The target is an excisionase-family DNA-binding domain protein from Pseudonocardiaceae: MTAPSHRTTAPQQDPPSRLYTPAEAADILTVRESWLRRQAGQRRIPCTFLGKHLRFSDADIQQIIAAGSRPTSGRRRTRRR

The starting binder is an antibody Fv, numbered sequentially along each chain: VH: QVQLLESGAVLARPGTSVKISCKASGFTFDKGVIHWVKQRPGQGLEWIGGNSPGINRAMYDPKFQGRVTITADTSTSTVFMELSSLRSEDTAVYYCARLEHRSFAYWGQGTLVTVSS VL: DIQMTQSPSSLSASVGDRVTITCKASQDIDDLLSWYQQKPEKAPKSLIYYADKLADGVPSRFSGSGSGTDYTLTISSLQPEDFATYYCLQSFQLPLTFGGGTKVEIK

The two are predicted to dock like this:
Amino acid sequence: MTAPSHRTTAPQQDPPSRLYTPAEAADILTVRESWLRRQAGQRRIPCTFLGKHLRFSDADIQQIIAAGSRPTSGRRRTRRR
Amino acid sequence: QVQLLESGAVLARPGTSVKISCKASGFTFDKGVIHWVKQRPGQGLEWIGGNSPGINRAMYDPKFQGRVTITADTSTSTVFMELSSLRSEDTAVYYCARLEHRSFAYWGQGTLVTVSS
Amino acid sequence: DIQMTQSPSSLSASVGDRVTITCKASQDIDDLLSWYQQKPEKAPKSLIYYADKLADGVPSRFSGSGSGTDYTLTISSLQPEDFATYYCLQSFQLPLTFGGGTKVEIK
Repeated sequence: MTAPSHRTTAPQQDPPSRLYTPAEAADILTVRESWLRRQAGQRRIPCTFLGKHLRFSDADIQQIIAAGSRPTSGRRRTRRR
Repeated sequence: QVQLLESGAVLARPGTSVKISCKASGFTFDKGVIHWVKQRPGQGLEWIGGNSPGINRAMYDPKFQGRVTITADTSTSTVFMELSSLRSEDTAVYYCARLEHRSFAYWGQGTLVTVSS
Repeated sequence: DIQMTQSPSSLSASVGDRVTITCKASQDIDDLLSWYQQKPEKAPKSLIYYADKLADGVPSRFSGSGSGTDYTLTISSLQPEDFATYYCLQSFQLPLTFGGGTKVEIK
């Protein structure tokens, strides 16, 4: 897998902190919700499922932030968010 | 329901610091994203930065980076903004606002900070 | 930084008039555009989010439209309580940036 694990195989009943909806995570991450959903569906970012519902844990969001922390100097931006 | 209550007006001298607060209620604080917006007298709105308390992350407009610190205290559901090395152009009303659906859905009442010699 | 050019900076109108206010972004902002109303000495109030979605409790005479770089706020029949200053905001990328504002005054 070229990206962090983005789905758990079992629902978490009592996560250690918080689970965020895609809308909530998009506000935290400063991205469009549809982009976030697409990245999760393509397994390019970590995510957590509560049953069938897509969610993001604190750890998922931290990993998304860390993966996006790249030098921007001299780099032409690409749309991969 | 959702309420953002800011701290009272502040009179400060140039070169000092001010720390103002935004107490939140009516939503799960750790899921919120709280931002600060500046408005000088008779002027428009200017974004300063924000804080996502649940992941302990702050973000800033580069124009304020180095002079502003935005923190959160989960135990009191409060976000703080500290502005240092105050100048006359820092005289403004400072609003906190909650980001929801990529917009500022809820606003505090504003805190007037006056910087005078 | 994304520049938001809001026009006009002010306008005079009568109760019952249709009012349009525009914001132009210096680049495509993918409908991540919101509108706010502010009355003197009051906090701003959310009107429109996602370019065209009406915020809770906002009268249906307010509407938003546009896409890409060009966005419009329309008040279909101006009421006495609508005399205020209006701002757009792009939330596509940091730093978040507001338009310069449009003051709507009584004629």

The target site includes helical residues Glu24, Asp27 and Ile28, a second helical group of Ile61, Gln62 and Ile65, and loop residues Arg18 to Tyr20 and Thr30 to Arg32. Every structure and every effect on binding here is a computer prediction, not a measurement.

## Heavy-chain K31P and L99I

Heavy-chain Lys31 packs against target Tyr20 and Glu24, salt-bridges Glu24 and hydrogen-bonds to Leu19's backbone. Heavy-chain Leu99 rests on target Asp27. Would K31P with L99I make a weaker binder?

Yes, far weaker by prediction, with no reliable pose. Proline cannot supply lysine's polar contacts, a plausible cause, though the substitutions are tested together.

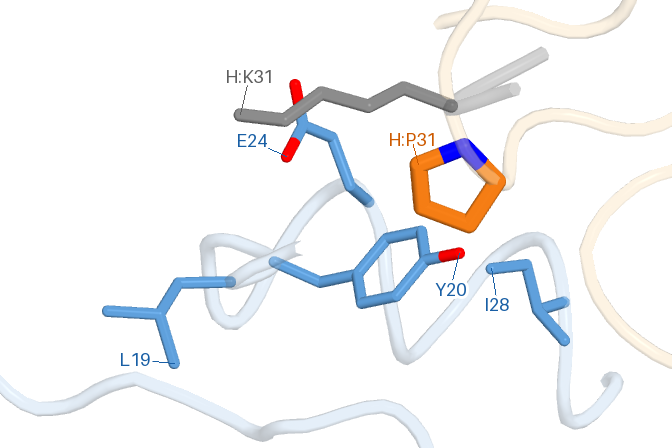
Heavy-chain K31P, laid onto the earlier pose near target Leu19, Tyr20 and Glu24, with the old side chain gray, the new orange and the target blue. The close-ups each come from a single predicted structure, whose polar contacts are dashed; the text follows the consensus of the predictions, so the two can differ.

## Light-chain D31N and F92Y

Light-chain Asp31 grazes target Arg32, and light-chain Phe92 grazes Thr30. Do D31N and F92Y strengthen or weaken the complex?

Neither, in the prediction, so the start remains the running best. Both contacts stay faint, and Tyr92 also brushes target Arg77. Conservative changes at the rim probably have little to disturb.

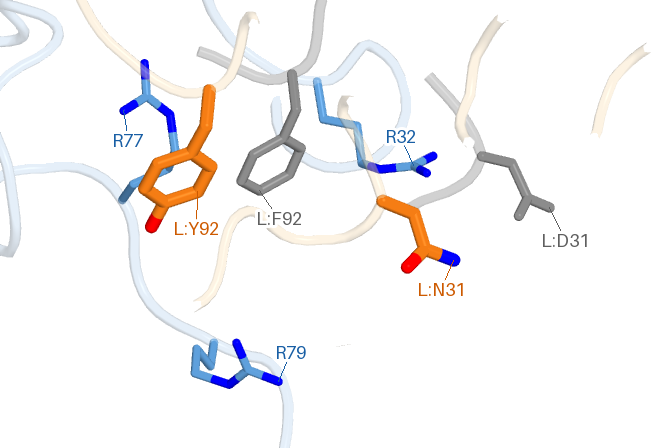
Light-chain F92Y and D31N with target Arg32, Arg77 and Arg79.

## Heavy-chain R102K

Heavy-chain Arg102 packs on target Asp27 and Thr30. It also holds Asp27 through a salt bridge and hydrogen bonds involving both residues' backbones. Does R102K cost any binding?

Yes, predicted binding falls. Lysine retains only the bond from its own backbone to Asp27. Charge alone seems insufficient without arginine's broad guanidinium group, which can bond in several directions.

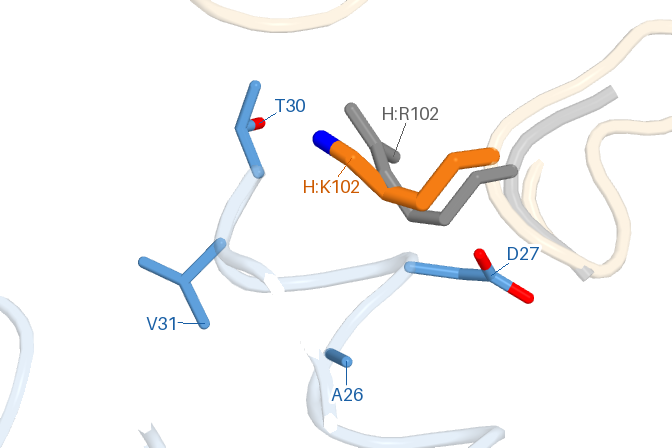
Heavy-chain R102K beside target Asp27 and Thr30.

## Light-chain L94F

Light-chain Leu94 packs against target Thr30. Might L94F leave the binder weaker?

Yes, it is predicted to be weaker, and its placement becomes uncertain. Phenylalanine is also hydrophobic, but its rigid ring may fit this spot less well.

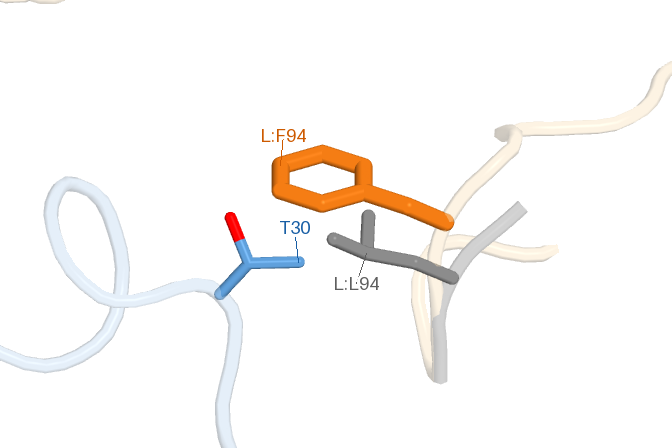
Light-chain L94F beside target Thr30.

## Heavy-chain D30E and H101R

Heavy-chain Asp30 packs on and salt-bridges target Arg18, while its backbone bonds to Tyr20. The backbone of heavy-chain His101 bonds to target Asp27. Do D30E and H101R strengthen or weaken the complex?

They strengthen the modelled complex, and this design becomes the running best. Both positions keep their contacts, and heavy-chain Arg57 gains a hydrogen bond to target Ile28's backbone. Glutamate's longer reach or added positive charge near Asp27 could help, but neither is isolated.

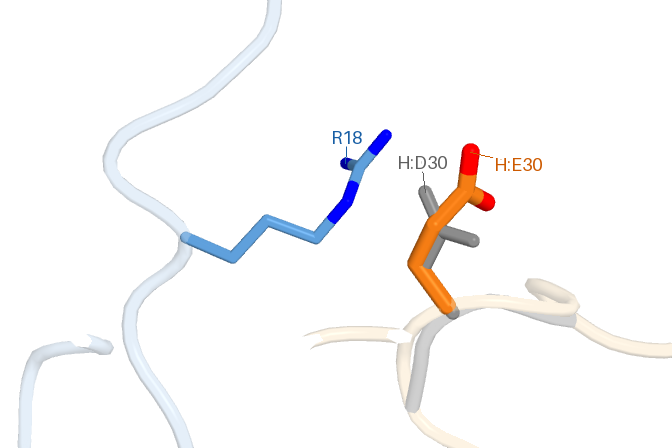
Heavy-chain D30E beside target Arg18.

## Heavy-chain G54Y, light-chain D30G

In the running best, heavy-chain Gly54 lies lightly against target Tyr20 and Asp58. Light-chain Asp30 meets target Arg32 through packing, a salt bridge and a backbone hydrogen bond. Is there a price for G54Y with D30G?

Yes, a large predicted loss, with no dependable pose. Tyrosine may crowd the interface, while glycine removes a charge partner for Arg32. Either could be responsible.

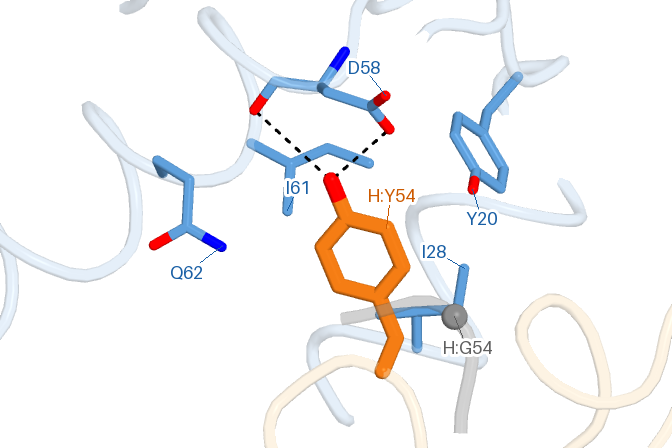
Heavy-chain G54Y among target Tyr20, Ile28, Asp58, Ile61 and Gln62.

## Heavy-chain K31H

Heavy-chain Lys31 still touches target Leu19, Tyr20 and Glu24. Would K31H, giving up a dependable positive charge, weaken binding?

No, predicted binding is stronger, and this becomes the running best. His31 packs on Tyr20 and Glu24 and hydrogen-bonds to Glu24, while heavy-chain Ile55 gains packing on Tyr20. The salt bridge and Leu19 bond disappear, as does heavy-chain Arg57's bond to Ile28. A compact polar ring apparently suits this patch enough to compensate.

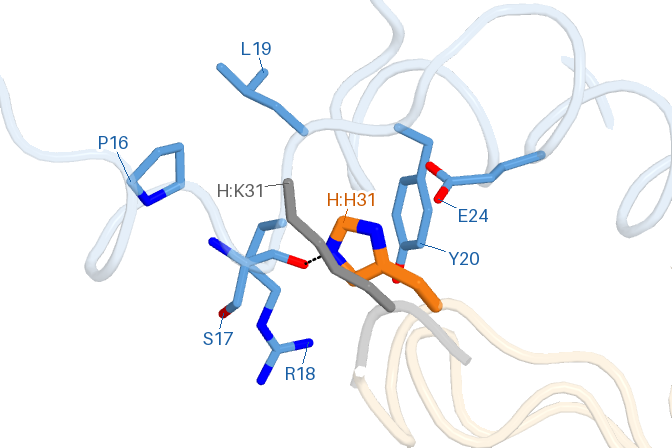
Heavy-chain K31H near target Leu19, Tyr20 and Glu24.

## Light-chain D31I and L32F

Light-chain Asp31 skims target Arg32, and light-chain Leu32 packs against it. Which way do D31I and L32F move the complex?

They greatly weaken it in the prediction. Ile31 makes no lasting contact, though Phe32 still packs on Arg32. Heavy-chain Val33 and Ser52 lose their packing on target Asp27 and Ile28 respectively, and heavy-chain Arg102's bond to the target backbone moves from Asp27 to Val31. The added bulk may unsettle the heavy chain's seating.

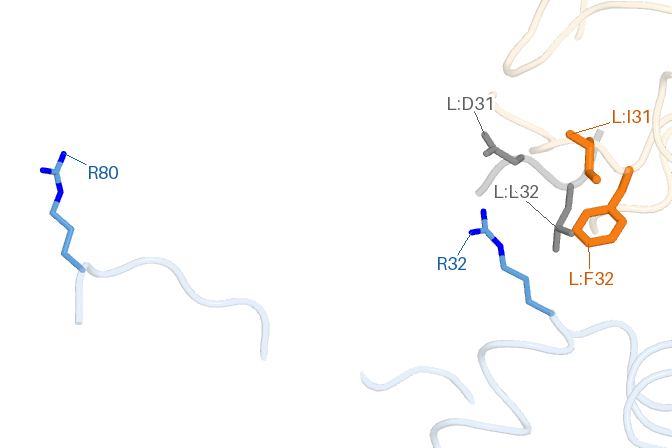
Light-chain L32F and D31I with target Arg32 and Arg80.

## Heavy-chain R102Y, light-chain Q93N

Heavy-chain Arg102 grips target Asp27 and packs on Thr30, which light-chain Gln93 only brushes. Do R102Y and Q93N cost anything?

Yes, predicted binding drops sharply, and no convincing pose emerges. Tyrosine cannot salt-bridge Asp27, making it the likelier culprit given the lysine result.

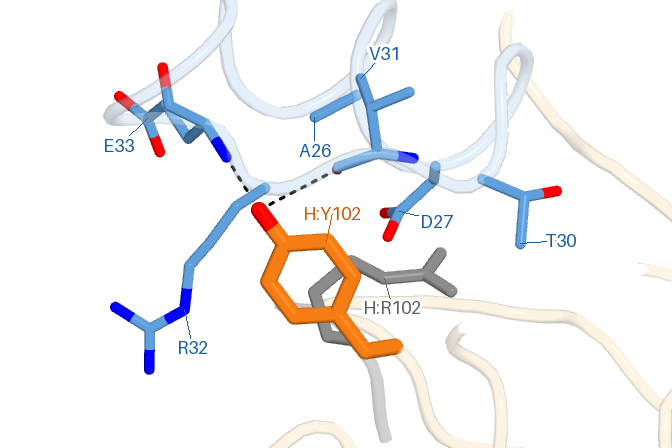
Heavy-chain R102Y near target Asp27, Thr30 and Arg32.

## Heavy-chain G54A

The backbone of heavy-chain Gly54 now hydrogen-bonds to target Arg18. Could G54A, adding just a methyl group, make a weaker binder?

Yes, a much weaker one by prediction. Ala54 packs on target Tyr20, but the pose shifts and the Arg18 bond is lost. Heavy-chain Glu30 and Ile55 also lose their Tyr20 contacts. The loop probably needs glycine's small size or backbone freedom.

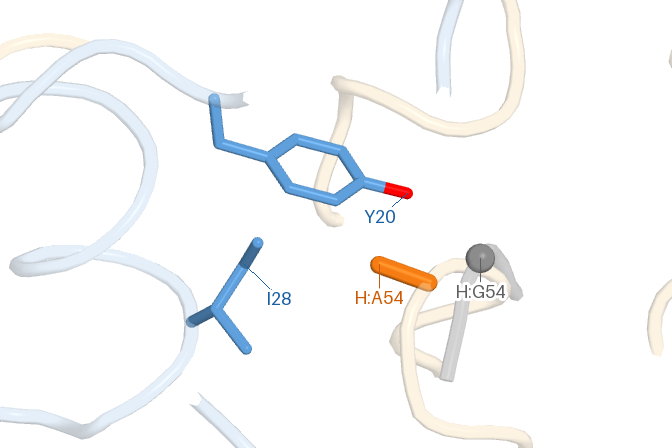
Heavy-chain G54A near target Tyr20 and Ile28.

## Heavy-chain S52R, light-chain Y50S and L94D

Heavy-chain Ser52 packs on target Ile28, light-chain Tyr50 on Arg32, and light-chain Leu94 on Thr30. Do S52R, Y50S and L94D tighten or loosen the complex?

They loosen it severely in the prediction, leaving no trustworthy pose. Two packing contacts receive charged side chains and another loses its ring, so any could contribute.

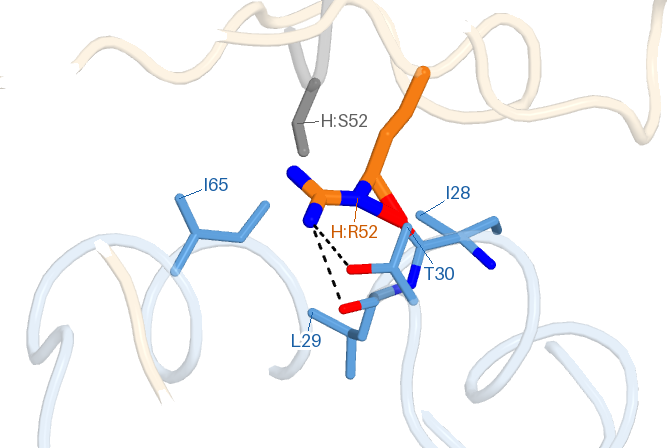
Heavy-chain S52R near target Ile28, Thr30 and Ile65.

## Heavy-chain G54N

Heavy-chain Gly54 bonds to target Arg18 through its backbone, and asparagine can often adopt glycine-like backbone angles. Does G54N sacrifice binding?

Yes, the predicted loss is large, and the binder has no settled placement. Together with alanine, this suggests there is little room for any side chain.

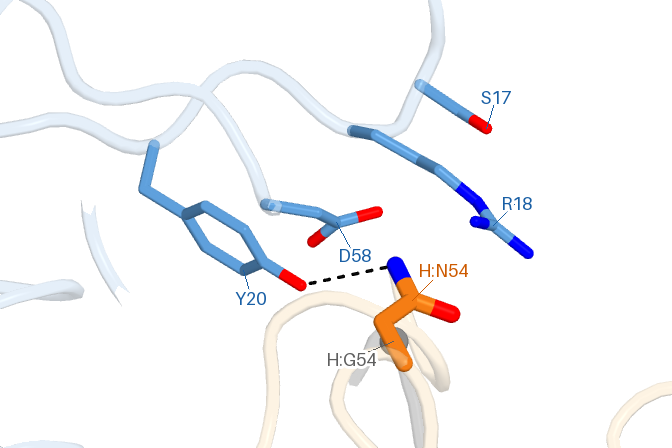
Heavy-chain G54N near target Arg18, Tyr20 and Asp58.

## Heavy-chain R102Q, light-chain D30T and F92Y

Heavy-chain Arg102 salt-bridges target Asp27, light-chain Asp30 salt-bridges and hydrogen-bonds to Arg32, and light-chain Phe92 grazes Thr30. Would R102Q, D30T and F92Y give a weaker binder?

Yes, weaker as modelled. Gln102 keeps its backbone bond to Asp27 and its packing on Thr30, but light-chain Thr30 only skims target Arg32. Tyr92 stays peripheral, and heavy-chain Arg57 regains its bond to target Ile28. Losing both salt bridges is the likely explanation.

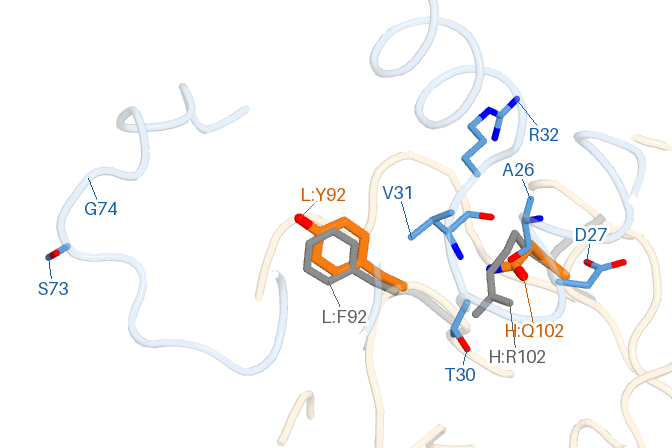
Heavy-chain R102Q and light-chain F92Y near target Asp27, Thr30 and Arg32.

## Heavy-chain E100Y, light-chain S91K

Heavy-chain Glu100 makes only glancing contact with target Asp27, as does light-chain Ser91 with Thr30. Do E100Y and S91K strengthen or weaken the complex?

They weaken the computed complex greatly. The new residues remain marginal, yet heavy-chain Arg102 loses its salt bridge, packing and side-chain hydrogen bond with Asp27. The original residues may help position that arginine.

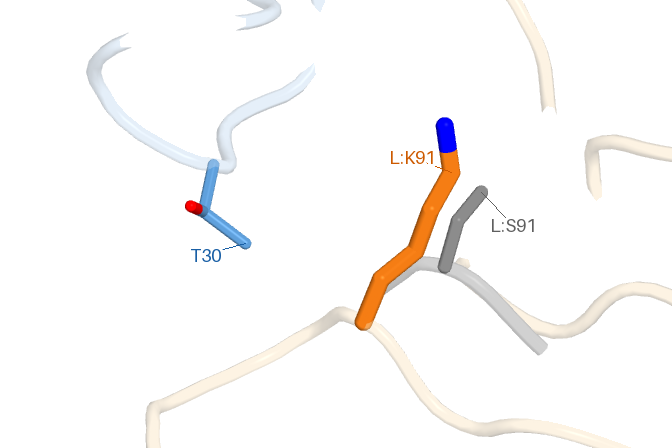
Light-chain S91K beside target Thr30.

## Heavy-chain G54F, light-chain D31L and L94G

Heavy-chain Gly54 bonds to target Arg18, light-chain Asp31 brushes Arg32, and light-chain Leu94 packs on Thr30. Do G54F, D31L and L94G cost binding?

Yes, a great deal by prediction, with no credible pose. Phenylalanine could suffice to explain this, since even alanine is disruptive, although removing Leu94's side chain may also hurt.

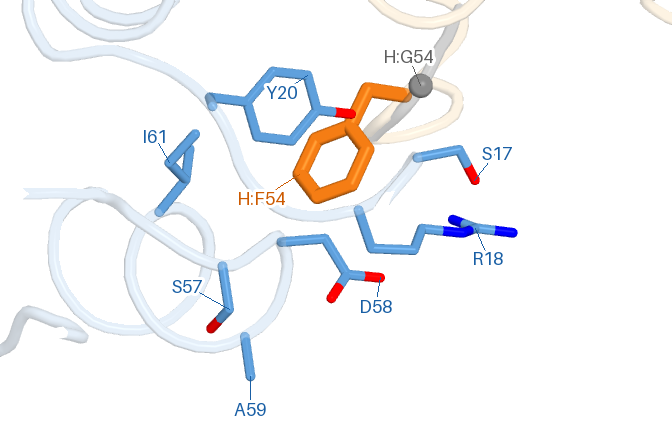
Heavy-chain G54F, laid onto the earlier pose near target Arg18, Tyr20 and Asp58.

## Heavy-chain M59Y and L99I, light-chain D28F

Heavy-chain Leu99 packs on target Asp27, while heavy-chain Met59 and light-chain Asp28 have no consistent target contact. Might M59Y, L99I and D28F weaken the binder?

No, predicted binding improves, and all three are kept. Tyr59 hydrogen-bonds to target Ile28's backbone, Ile99 preserves the packing, and Phe28 still makes no lasting contact. The new bond is a plausible contributor, though not isolated. Tolerance of L99I here also points toward proline as the first design's problem.

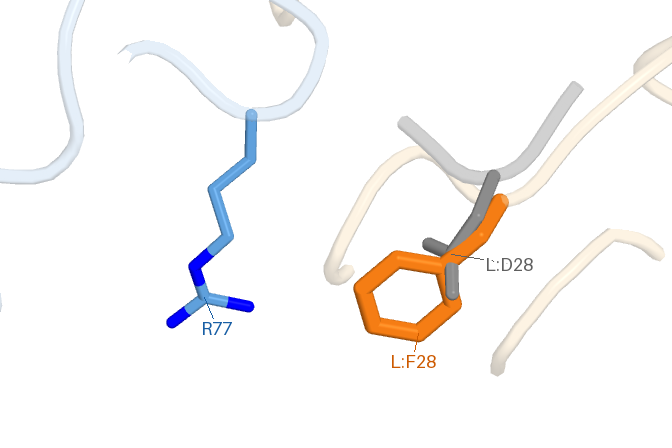
Light-chain D28F with target Arg77.

## What the target wants

This last design is the overall best, with a confidently modelled interface and far better predicted binding than the start. It carries heavy-chain D30E, K31H, M59Y, L99I and H101R, plus light-chain D28F: VH: QVQLLESGAVLARPGTSVKISCKASGFTFEHGVIHWVKQRPGQGLEWIGGNSPGINRAYYDPKFQGRVTITADTSTSTVFMELSSLRSEDTAVYYCARIERRSFAYWGQGTLVTVSS VL: DIQMTQSPSSLSASVGDRVTITCKASQFIDDLLSWYQQKPEKAPKSLIYYADKLADGVPSRFSGSGSGTDYTLTISSLQPEDFATYYCLQSFQLPLTFGGGTKVEIK

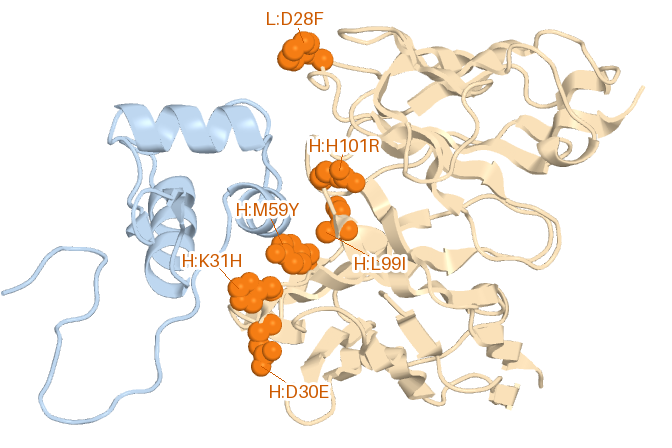
The final complex, with the target pale blue, the binder pale orange and side chains that differ from the start as orange spheres.

The predictions favor heavy-chain arginine at 102 for target Asp27, glycine at 54 beside Arg18 and Tyr20, and histidine's polar ring at 31 for Tyr20 and Glu24. Heavy-chain Val33, Ser52 and Ile55 pack on target Ile28, with Ile55 and Arg57 reaching the second helical group. Heavy-chain Glu30, Tyr59 and Arg101 add hydrogen bonds, but appear only in combined gains.

On the light chain, the predictions favor leucine at 94 against target Thr30, and keeping Asp30, Leu32 and Tyr50 around target Arg32. They argue against any side chain at heavy-chain 54, replacing heavy-chain Arg102 even with lysine, and probably proline at heavy-chain 31. Bulky substitutions near Arg102 also look risky, even at positions that scarcely reach the target.